User: The target is a sulfurtransferase from Bordetella pertussis, possibly just one domain of it.
Target sequence: MTMTLISAADLTARLDAGGVRVFDVRHDLADHAAGRRAYEQGHIAGARYLDHEAELAALRWMGHERVAVLDGGWQAWTAAGLPTE
The binder is a 63-residue minibinder.
Starting binder sequence: SPTMRVDLKSPDALIQLIIAARVIGLDRLRRYLKRGESTFEVDLRNPKASADGLAFVELASSN

Backbone model:
């Protein structure tokens, strides 16, 4: 059991039920703006983009109880035809 | 340091996972996560030039 990986299907169910926040952290080490451009071109519905260290540090103060990585990432989400914005 | 500690029970777990994913990519991070360990050391040598298709989820409580 991998409590830190979540499938696109399970994430969709949790978004429908509420109580989950999605952060888009797509990033290119060679082009620091590429992730935000990708986010602006399309992202998981309701997702917020996390750009730089100050935004990451702010997450610590907001508190969180459980964290998961979307298994297969953006590509798995879009391949499943799930909601985007 | 060539490694980074990830502690999934720590309040810093989300930050640590994001940094690791951005440096080594989802495929390599997935291998660590599949071990089922709550604390592990991520090897940051040989960073991936681009990390694609990554999205992170916080499963917040009802607060």
């Amino acid at each position: 059991m991998t409590m830190t990986l979540i499938s696109a299907a399970d994430l969709t169910a949790r978004l429908d039920a509420g109580g989950v926040r999605v952060f888009d952290v797509r990033h290119d080490l060679a082009d620091h703006a590429a992730g935000r451009r990708a986010y602006e071109q399309g992202h998981i519905a309701g997702a917020r983009y996390l750009d730089h260290e100050a935004e990451l540090a702010a997450l610590r103060w907001m508190g969180h109880e459980r964290v998961a990585v979307l298994d297969g990432g953006w590509q798995a989400w879009t391949a499943a035809g799930l909601p985007t914005e | 340091s060539p490694t980074m500690r990830v502690d999934l029970k720590s309040p810093d777990a989300l930050i640590q996972l994001i940094i690791a994913a951005r440096v080594i990519g989802l495929d390599r991070l997935r291998r660590y996560l599949k071990r089922g360990e709550s604390t592990f050391e991520v090897d940051l040598r040989n960073p991936k030039a681009s990390a694609d298709g990554l999205a992170f989820v916080e499963l917040a409580s009802s607060n």
The structures are computed models, and every verdict on binding is a prediction drawn from the modelled interface, not a measurement.
Take I18L first. Ile18 sits in the binder's first helix and packs against Val25 and Leu56 of the target. Is it true that this substitution would leave binding to the target unaffected?

Advisor: No, binding is predicted to drop, and by a large margin. The I18L mutant gives no trustworthy placement on the target, so there are no new contacts to read and they can't explain the loss. Leucine is as greasy as isoleucine and much the same size, which makes the result a surprise. The starting design remains the running best.

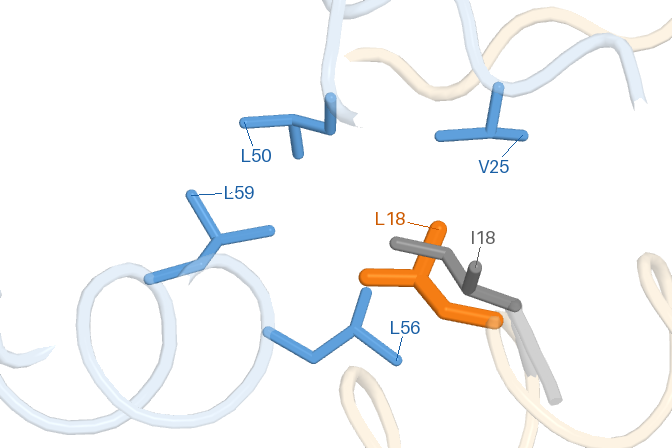
Close-up of I18L, with the old side chain in gray, the new one in orange, and target residues Val25, Leu50, Leu56 and Leu59 in blue. Only one of the repeated predictions is pictured each time, with dashes for its possible hydrogen bonds; the text goes by what most predictions agree on, which may be fewer bonds.

User: Next is A49R. Ala49 lies in a binder loop, where its backbone pairs by hydrogen bond with the backbone of the target's Leu29. True or false: A49R strengthens binding to the target.

Advisor: False; predicted binding is essentially unchanged. In the model, Arg49 no longer shows the backbone pairing with Leu29 and only grazes the target's Asp28 and Ala30. Nearby, the binder's Ala51 now rests against Asp28, which may offset part of the loss. The substitution is not carried forward.

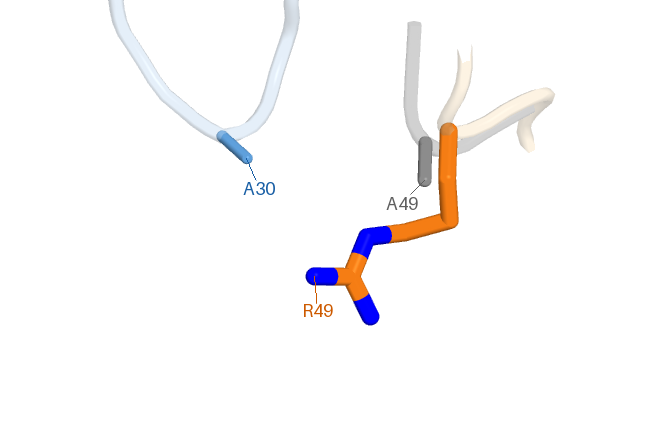
Close-up of A49R beside the target's Ala30.

User: Now A55M. Ala55 is in the binder's third strand. Its backbone pairs with that of Leu70, in a target strand, but its small side chain makes no listed contact. Does A55M improve complementarity at the interface with the target?

Advisor: Yes, binding is predicted to improve. Met55 keeps the pairing with Leu70, and its side chain now packs against the target's Asp24, Arg26, Ile44, Leu70 and Trp74. The likely reason is size: a long, nonpolar side chain reaches surface that alanine leaves uncovered. A few contacts elsewhere are lost, including one between the binder's Leu8 and the target's Thr4. The A55M mutant becomes the running best.

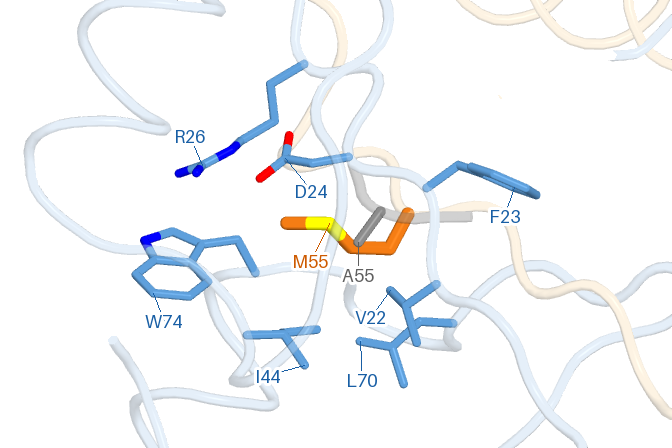
Close-up of A55M, with Asp24, Arg26, Ile44, Leu70 and Trp74 among the target residues drawn.

User: On that design, V57Y. Val57, also in the third strand, packs against the target's Leu11 and Ala68 and pairs backbone to backbone with Ala68. Is it true that V57Y would leave binding unaffected?

Advisor: No, binding is predicted to drop. Yet Tyr57 gains contacts: it keeps the Ala68 pairing, touches Ile6, Leu11, Arg14, Val20 and Ala68, and hydrogen-bonds to Arg14. The binder also shifts on the target, and Leu26, Leu33 and Phe56 of the binder each lose a contact. Perhaps the bulkier ring fits only at the expense of its neighbours. The running best is unchanged.

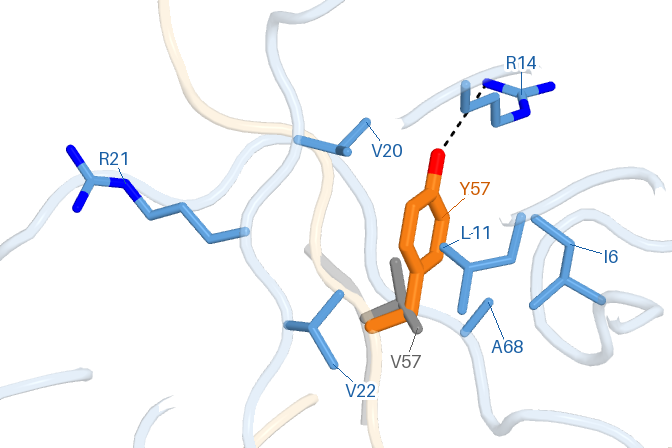
Close-up of V57Y, with Ile6, Leu11, Arg14, Val20 and Ala68 among the target residues drawn.

User: Then R30Y. Arg30 is in the binder's second helix and, in the running best, packs against the target's Leu5. True or false: R30Y strengthens binding to the target.

Advisor: True, binding is predicted to improve. Tyr30 packs against the target's Val69 and Gly72, and its side chain hydrogen-bonds to the backbone of Gly73. A plausible reason is that an aromatic ring with a polar tip suits a patch offering both a nonpolar side chain and exposed backbone. Contacts in the first helix also rearrange, so the ring may not account for everything. R30Y joins A55M in the running best.

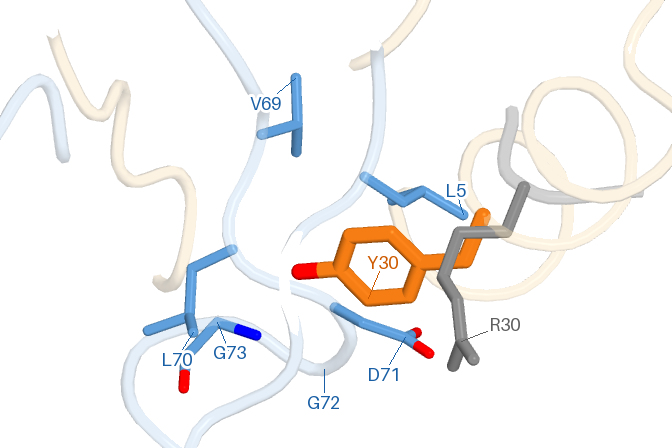
Close-up of R30Y, the old binder laid onto the new pose, with Leu5, Val69, Asp71, Gly72 and Gly73 among the target residues drawn.

User: Next, L54Q. Leu54 is in the loop just before the third strand, packing against the target's Val25 and pairing with it backbone to backbone. Does L54Q improve complementarity at the interface with the target?

Advisor: No, binding is predicted to worsen, and by a lot. Gln54 barely meets Val25 and Arg26, the backbone pairing is gone, and the binder shifts. Glutamine is polar where leucine is greasy, so it is probably a poor partner for Val25. The substitution is dropped.

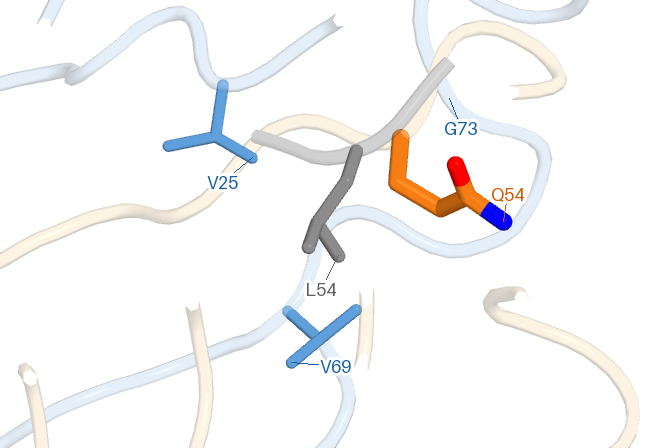
Close-up of L54Q, with target residues Val25, Val69 and Gly73 drawn.

User: Back to the first helix, with I18K. In the current design Ile18 packs against the target's His52. Is it true that I18K would leave binding unaffected?

Advisor: No, binding is predicted to rise. Lys18 packs against the target's His27 instead of His52. Other contacts disappear, among them a salt bridge from the binder's Asp12 to Arg60 and a hydrogen bond from its Arg22 to His52. On balance, the contacts don't explain the gain. I18K is carried forward, alongside A55M and R30Y.

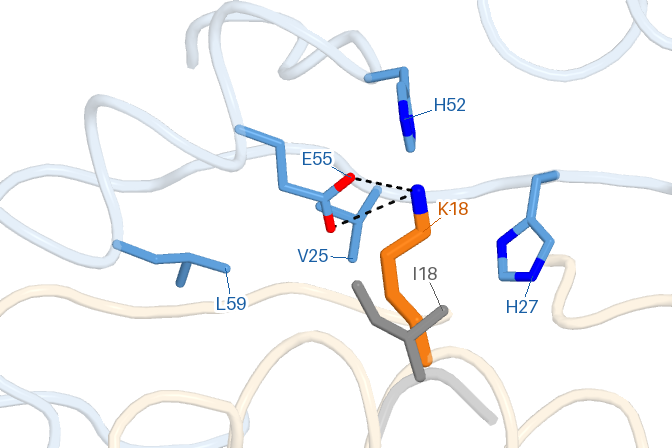
Close-up of I18K, with Val25, His27 and His52 among the target residues drawn.

User: What about G53D? Gly53 is in the binder loop leading to the third strand, its backbone paired with that of the target's Trp74. True or false: G53D strengthens binding to the target.

Advisor: False; binding is predicted to get much weaker. Asp53 keeps the pairing with Trp74, packs against Gly73, Trp74 and Gln75, and hydrogen-bonds to the backbone of Gln75. The neighbouring Asp52 of the binder loses its own backbone hydrogen bond to Gln75. That loss looks small beside the gains, so the contacts don't account for so large a fall. The running best stands.

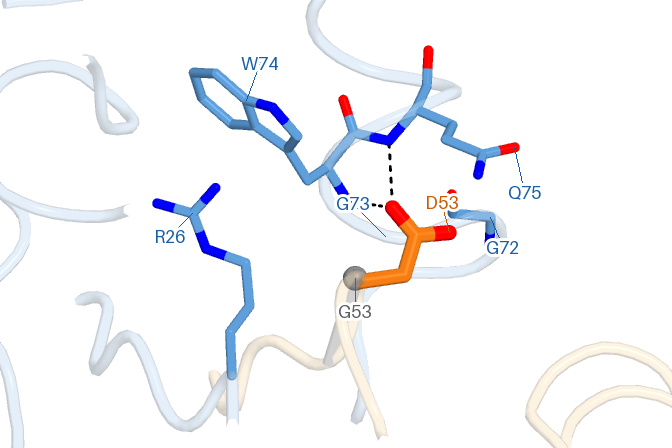
Close-up of G53D, with Gly73, Trp74 and Gln75 among the target residues drawn.

User: Now F56V. Phe56, in the third strand, packs against the target's Val25, Val67 and Val69 and pairs with the backbone of Phe23. Does F56V improve complementarity at the interface with the target?

Advisor: No, binding is predicted to worsen. Val56 keeps the backbone pairing but packs only against Val67. The binder's Leu17 picks up a contact with Val69, which seems not to make up the difference. The probable cause is size: valine is too small to cover all three valines. The phenylalanine stays.

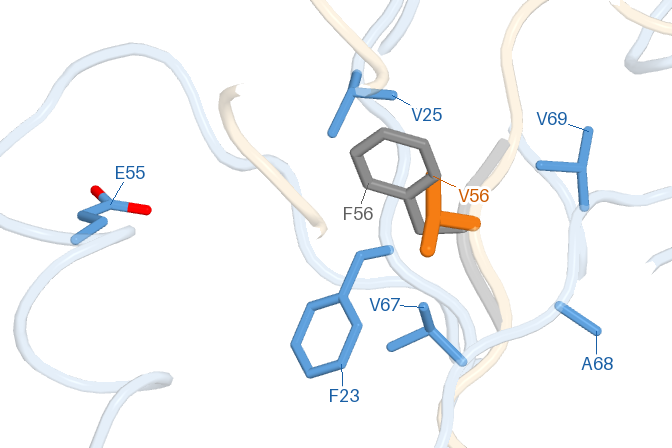
Close-up of F56V, with Phe23, Val25, Val67 and Val69 among the target residues drawn.

User: Then S50G. Ser50 is a loop residue of the binder that rests against the target's Asp28. Is it true that S50G would leave binding unaffected?

Advisor: No, binding is predicted to drop. Gly50 has no side chain and makes no steady contact with the target. Elsewhere the first helix gains some contacts, while Ala49 loses its pairing with Leu29, Arg22 its hydrogen bond to His27, and Tyr30 its packing on Val69. Losing the serine side chain may be what loosens this edge. The running best is kept.

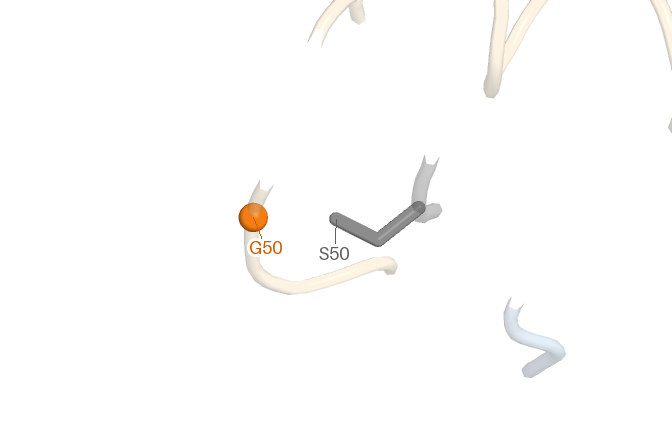
Close-up of S50G, the old binder laid onto the new pose; no target residue is close enough to be drawn.

User: At position 53 again, G53V puts a nonpolar side chain where Gly53 pairs with the backbone of the target's Trp74. True or false: G53V strengthens binding to the target.

Advisor: False; binding is predicted to get much weaker. The model finds no reliable placement for this mutant, so no contacts can be compared. Both a charged and a greasy side chain have now failed here, which suggests that the position has little tolerance for any side chain. Gly53 remains.

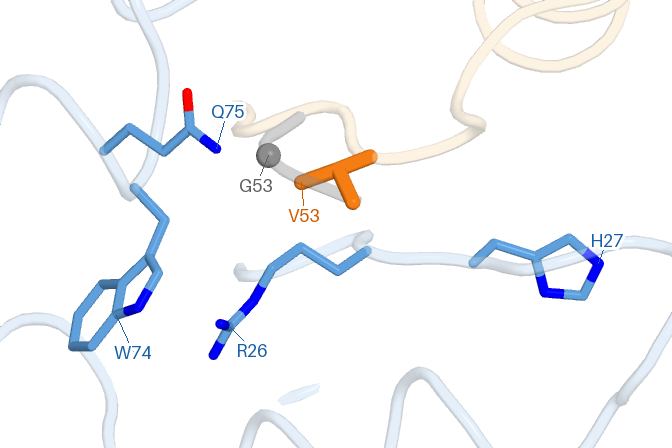
Close-up of G53V, with target residues Arg26, His27, Trp74 and Gln75 drawn.

User: L14A is next. Leu14, in the first helix, packs against the target's Leu59 and Val67. Does L14A improve complementarity at the interface with the target?

Advisor: No, binding is predicted to worsen, with a large drop. Ala14 still touches Leu59 but no longer reaches Val67. The binder's Phe56 gains a contact with Leu59, while Ala49 and Asp52 lose backbone hydrogen bonds to the target. Alanine is probably too small to fill leucine's place between these greasy residues. The running best keeps Leu14.

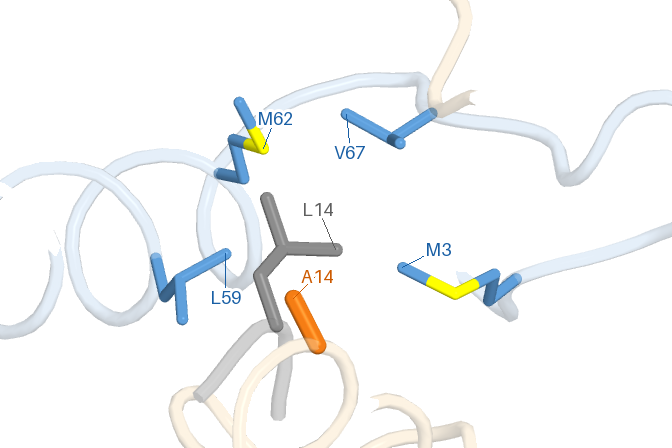
Close-up of L14A, with Leu59 and Val67 among the target residues drawn.

User: Consider E58S. Glu58, in the third strand, forms a salt bridge with the target's Arg21, pairs with its backbone, and packs against Arg21, Phe23 and Met62. Is it true that E58S would leave binding unaffected?

Advisor: Yes, it is predicted to be essentially unaffected. Ser58 gives up the salt bridge but keeps the backbone pairing, and it packs against and hydrogen-bonds to the target's His64. The new polar contact may compensate for the lost charge pair. With no gain, the substitution isn't adopted.

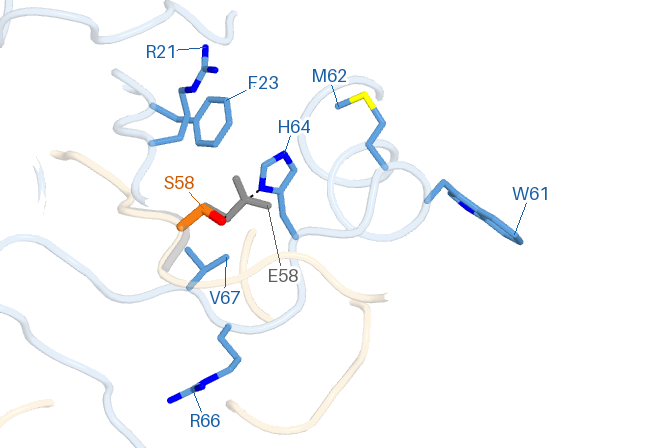
Close-up of E58S, with Arg21, Phe23, Met62 and His64 among the target residues drawn.

User: And E58K, which reverses the charge of that same Glu58, facing Arg21? True or false: it strengthens binding to the target.

Advisor: False; predicted binding is essentially unchanged. Lys58 loses the salt bridge but keeps the backbone pairing with Arg21, and it packs against the target's Phe23 and Glu65. Nearness to the oppositely charged Glu65 may help lysine to be tolerated. Glu58 stays in the running best.

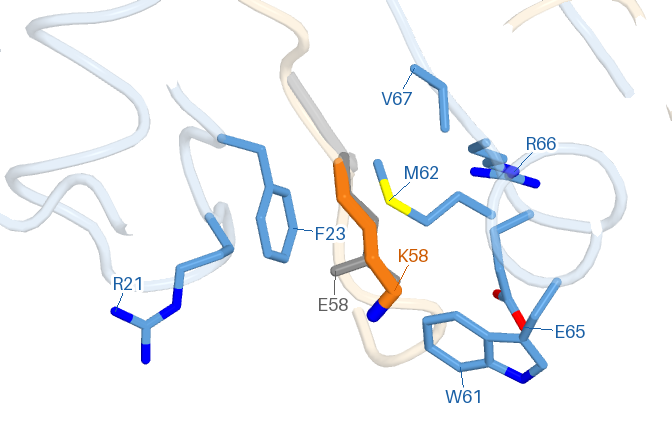
Close-up of E58K, with Arg21, Phe23, Met62 and Glu65 among the target residues drawn.

User: Return to the second helix for Y30E. Tyr30 packs against the target's Val69 and Gly72, with a side-chain hydrogen bond to the backbone of Gly73. Does Y30E improve complementarity at the interface with the target?

Advisor: No, binding is predicted to worsen. Glu30 hydrogen-bonds to the backbone of Gly72 but loses Val69 and sits against the target's Asp71. Two negative charges side by side should repel, a likely reason for the drop. Tyr30 is retained.

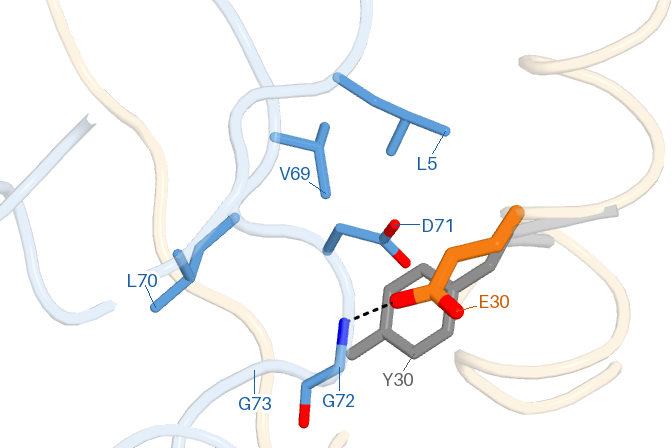
Close-up of Y30E, with Val69, Asp71, Gly72 and Gly73 among the target residues drawn.

User: One more at position 58: E58W, replacing the glutamate that bridges to Arg21 with a large aromatic. Is it true that E58W would leave binding unaffected?

Advisor: Yes, essentially unaffected, by the prediction. Trp58 keeps the backbone pairing and packs against the target's Arg21, Phe23, Met62 and Arg66. Its broader packing may make up for the missing salt bridge. The running best doesn't change.

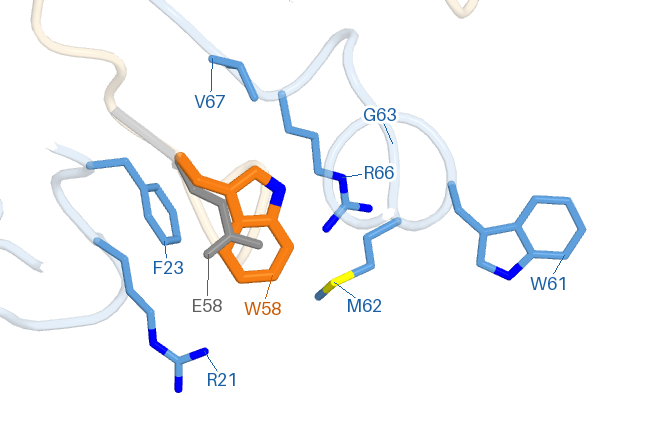
Close-up of E58W, with Arg21, Phe23, Met62 and Arg66 among the target residues drawn.

User: S10G, then. Ser10 is in the loop before the first helix and only brushes the target's His64. True or false: S10G strengthens binding to the target.

Advisor: False; predicted binding is essentially unchanged. Gly10 makes no lasting contact with the target, but serine had little contact to lose. The substitution is left out.

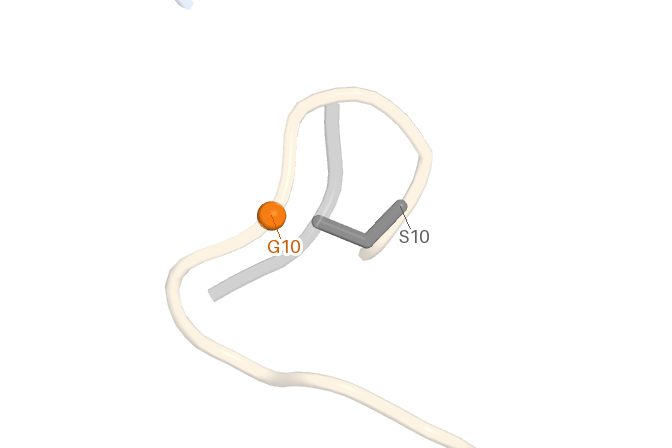
Close-up of S10G; no target residue is close enough to be drawn.

User: Position 50 once more, with S50R. Ser50 rests against the target's Asp28. Does S50R improve complementarity at the interface with the target?

Advisor: No, binding is predicted to be unchanged. Arg50 also packs against Asp28. Its positive charge should suit that aspartate, yet the model lists no salt bridge, which may be why nothing is gained. Ser50 stays.

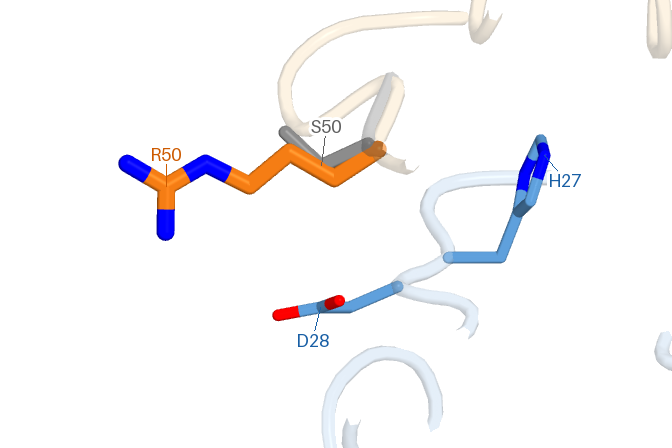
Close-up of S50R, with target residues His27 and Asp28 drawn.

User: L54Q again, now that Lys18 is in the running best. Leu54 still packs against the target's Val25 and pairs with its backbone. Is it true that L54Q would leave binding unaffected?

Advisor: No, binding is predicted to drop sharply, as it did before I18K was added. This time the model gives no dependable placement, so there are no contacts to compare. The repeat fits the earlier inference that a polar side chain is a poor match for Val25. The running best keeps Leu54.

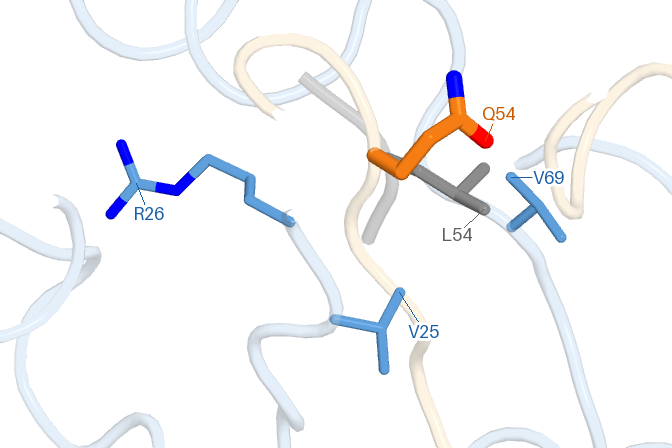
Close-up of L54Q in the design carrying Lys18, with target residues Val25, Arg26 and Val69 drawn.

User: Which design comes out on top overall?

Advisor: The one carrying A55M, R30Y and I18K together, which is predicted to bind far better than the starting design.
Final binder sequence: SPTMRVDLKSPDALIQLKIAARVIGLDRLYRYLKRGESTFEVDLRNPKASADGLMFVELASSN

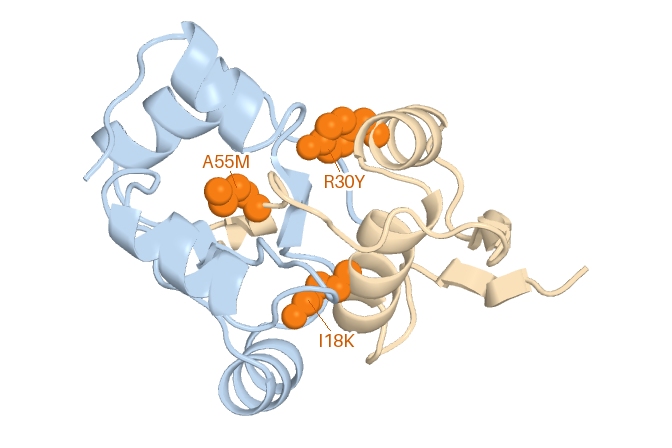
The whole final complex, target in pale blue and binder in pale orange, with the side chains that differ from the start as orange spheres.

User: So what does this target want from a binder?

Advisor: The predictions favor a greasy core framed by backbone pairing. Leu14 and Phe56 need to stay large and nonpolar, since smaller replacements lose contact with the target's valines. Leu54 should stay nonpolar against Val25; glutamine fails there twice. Position 55 rewards a long, nonpolar side chain such as methionine, which covers surface around Ile44, Leu70 and Trp74 while its backbone stays paired. Bulk isn't welcome everywhere in that strand, though: at position 57, valine is favored over tyrosine.

In the second helix, position 30 favors tyrosine, which combines packing on Val69 with a hydrogen bond to the backbone of Gly73. Glutamate is best avoided there, beside Asp71. Position 18 favors lysine over isoleucine, for reasons the contacts leave open. Leucine did badly there, though it was tried only in the starting design.

In the loop before the third strand, position 53 is best left as glycine, as both aspartate and valine are predicted to be very costly. Position 50 seems to need some side chain near Asp28: serine and arginine come out level, glycine worse. Positions 10, 49 and 58 are more forgiving. At 58, serine, lysine and tryptophan all match glutamate while keeping the backbone pairing with Arg21, so the salt bridge there appears dispensable. Those are places to change for other reasons, not where these predictions point to stronger binding.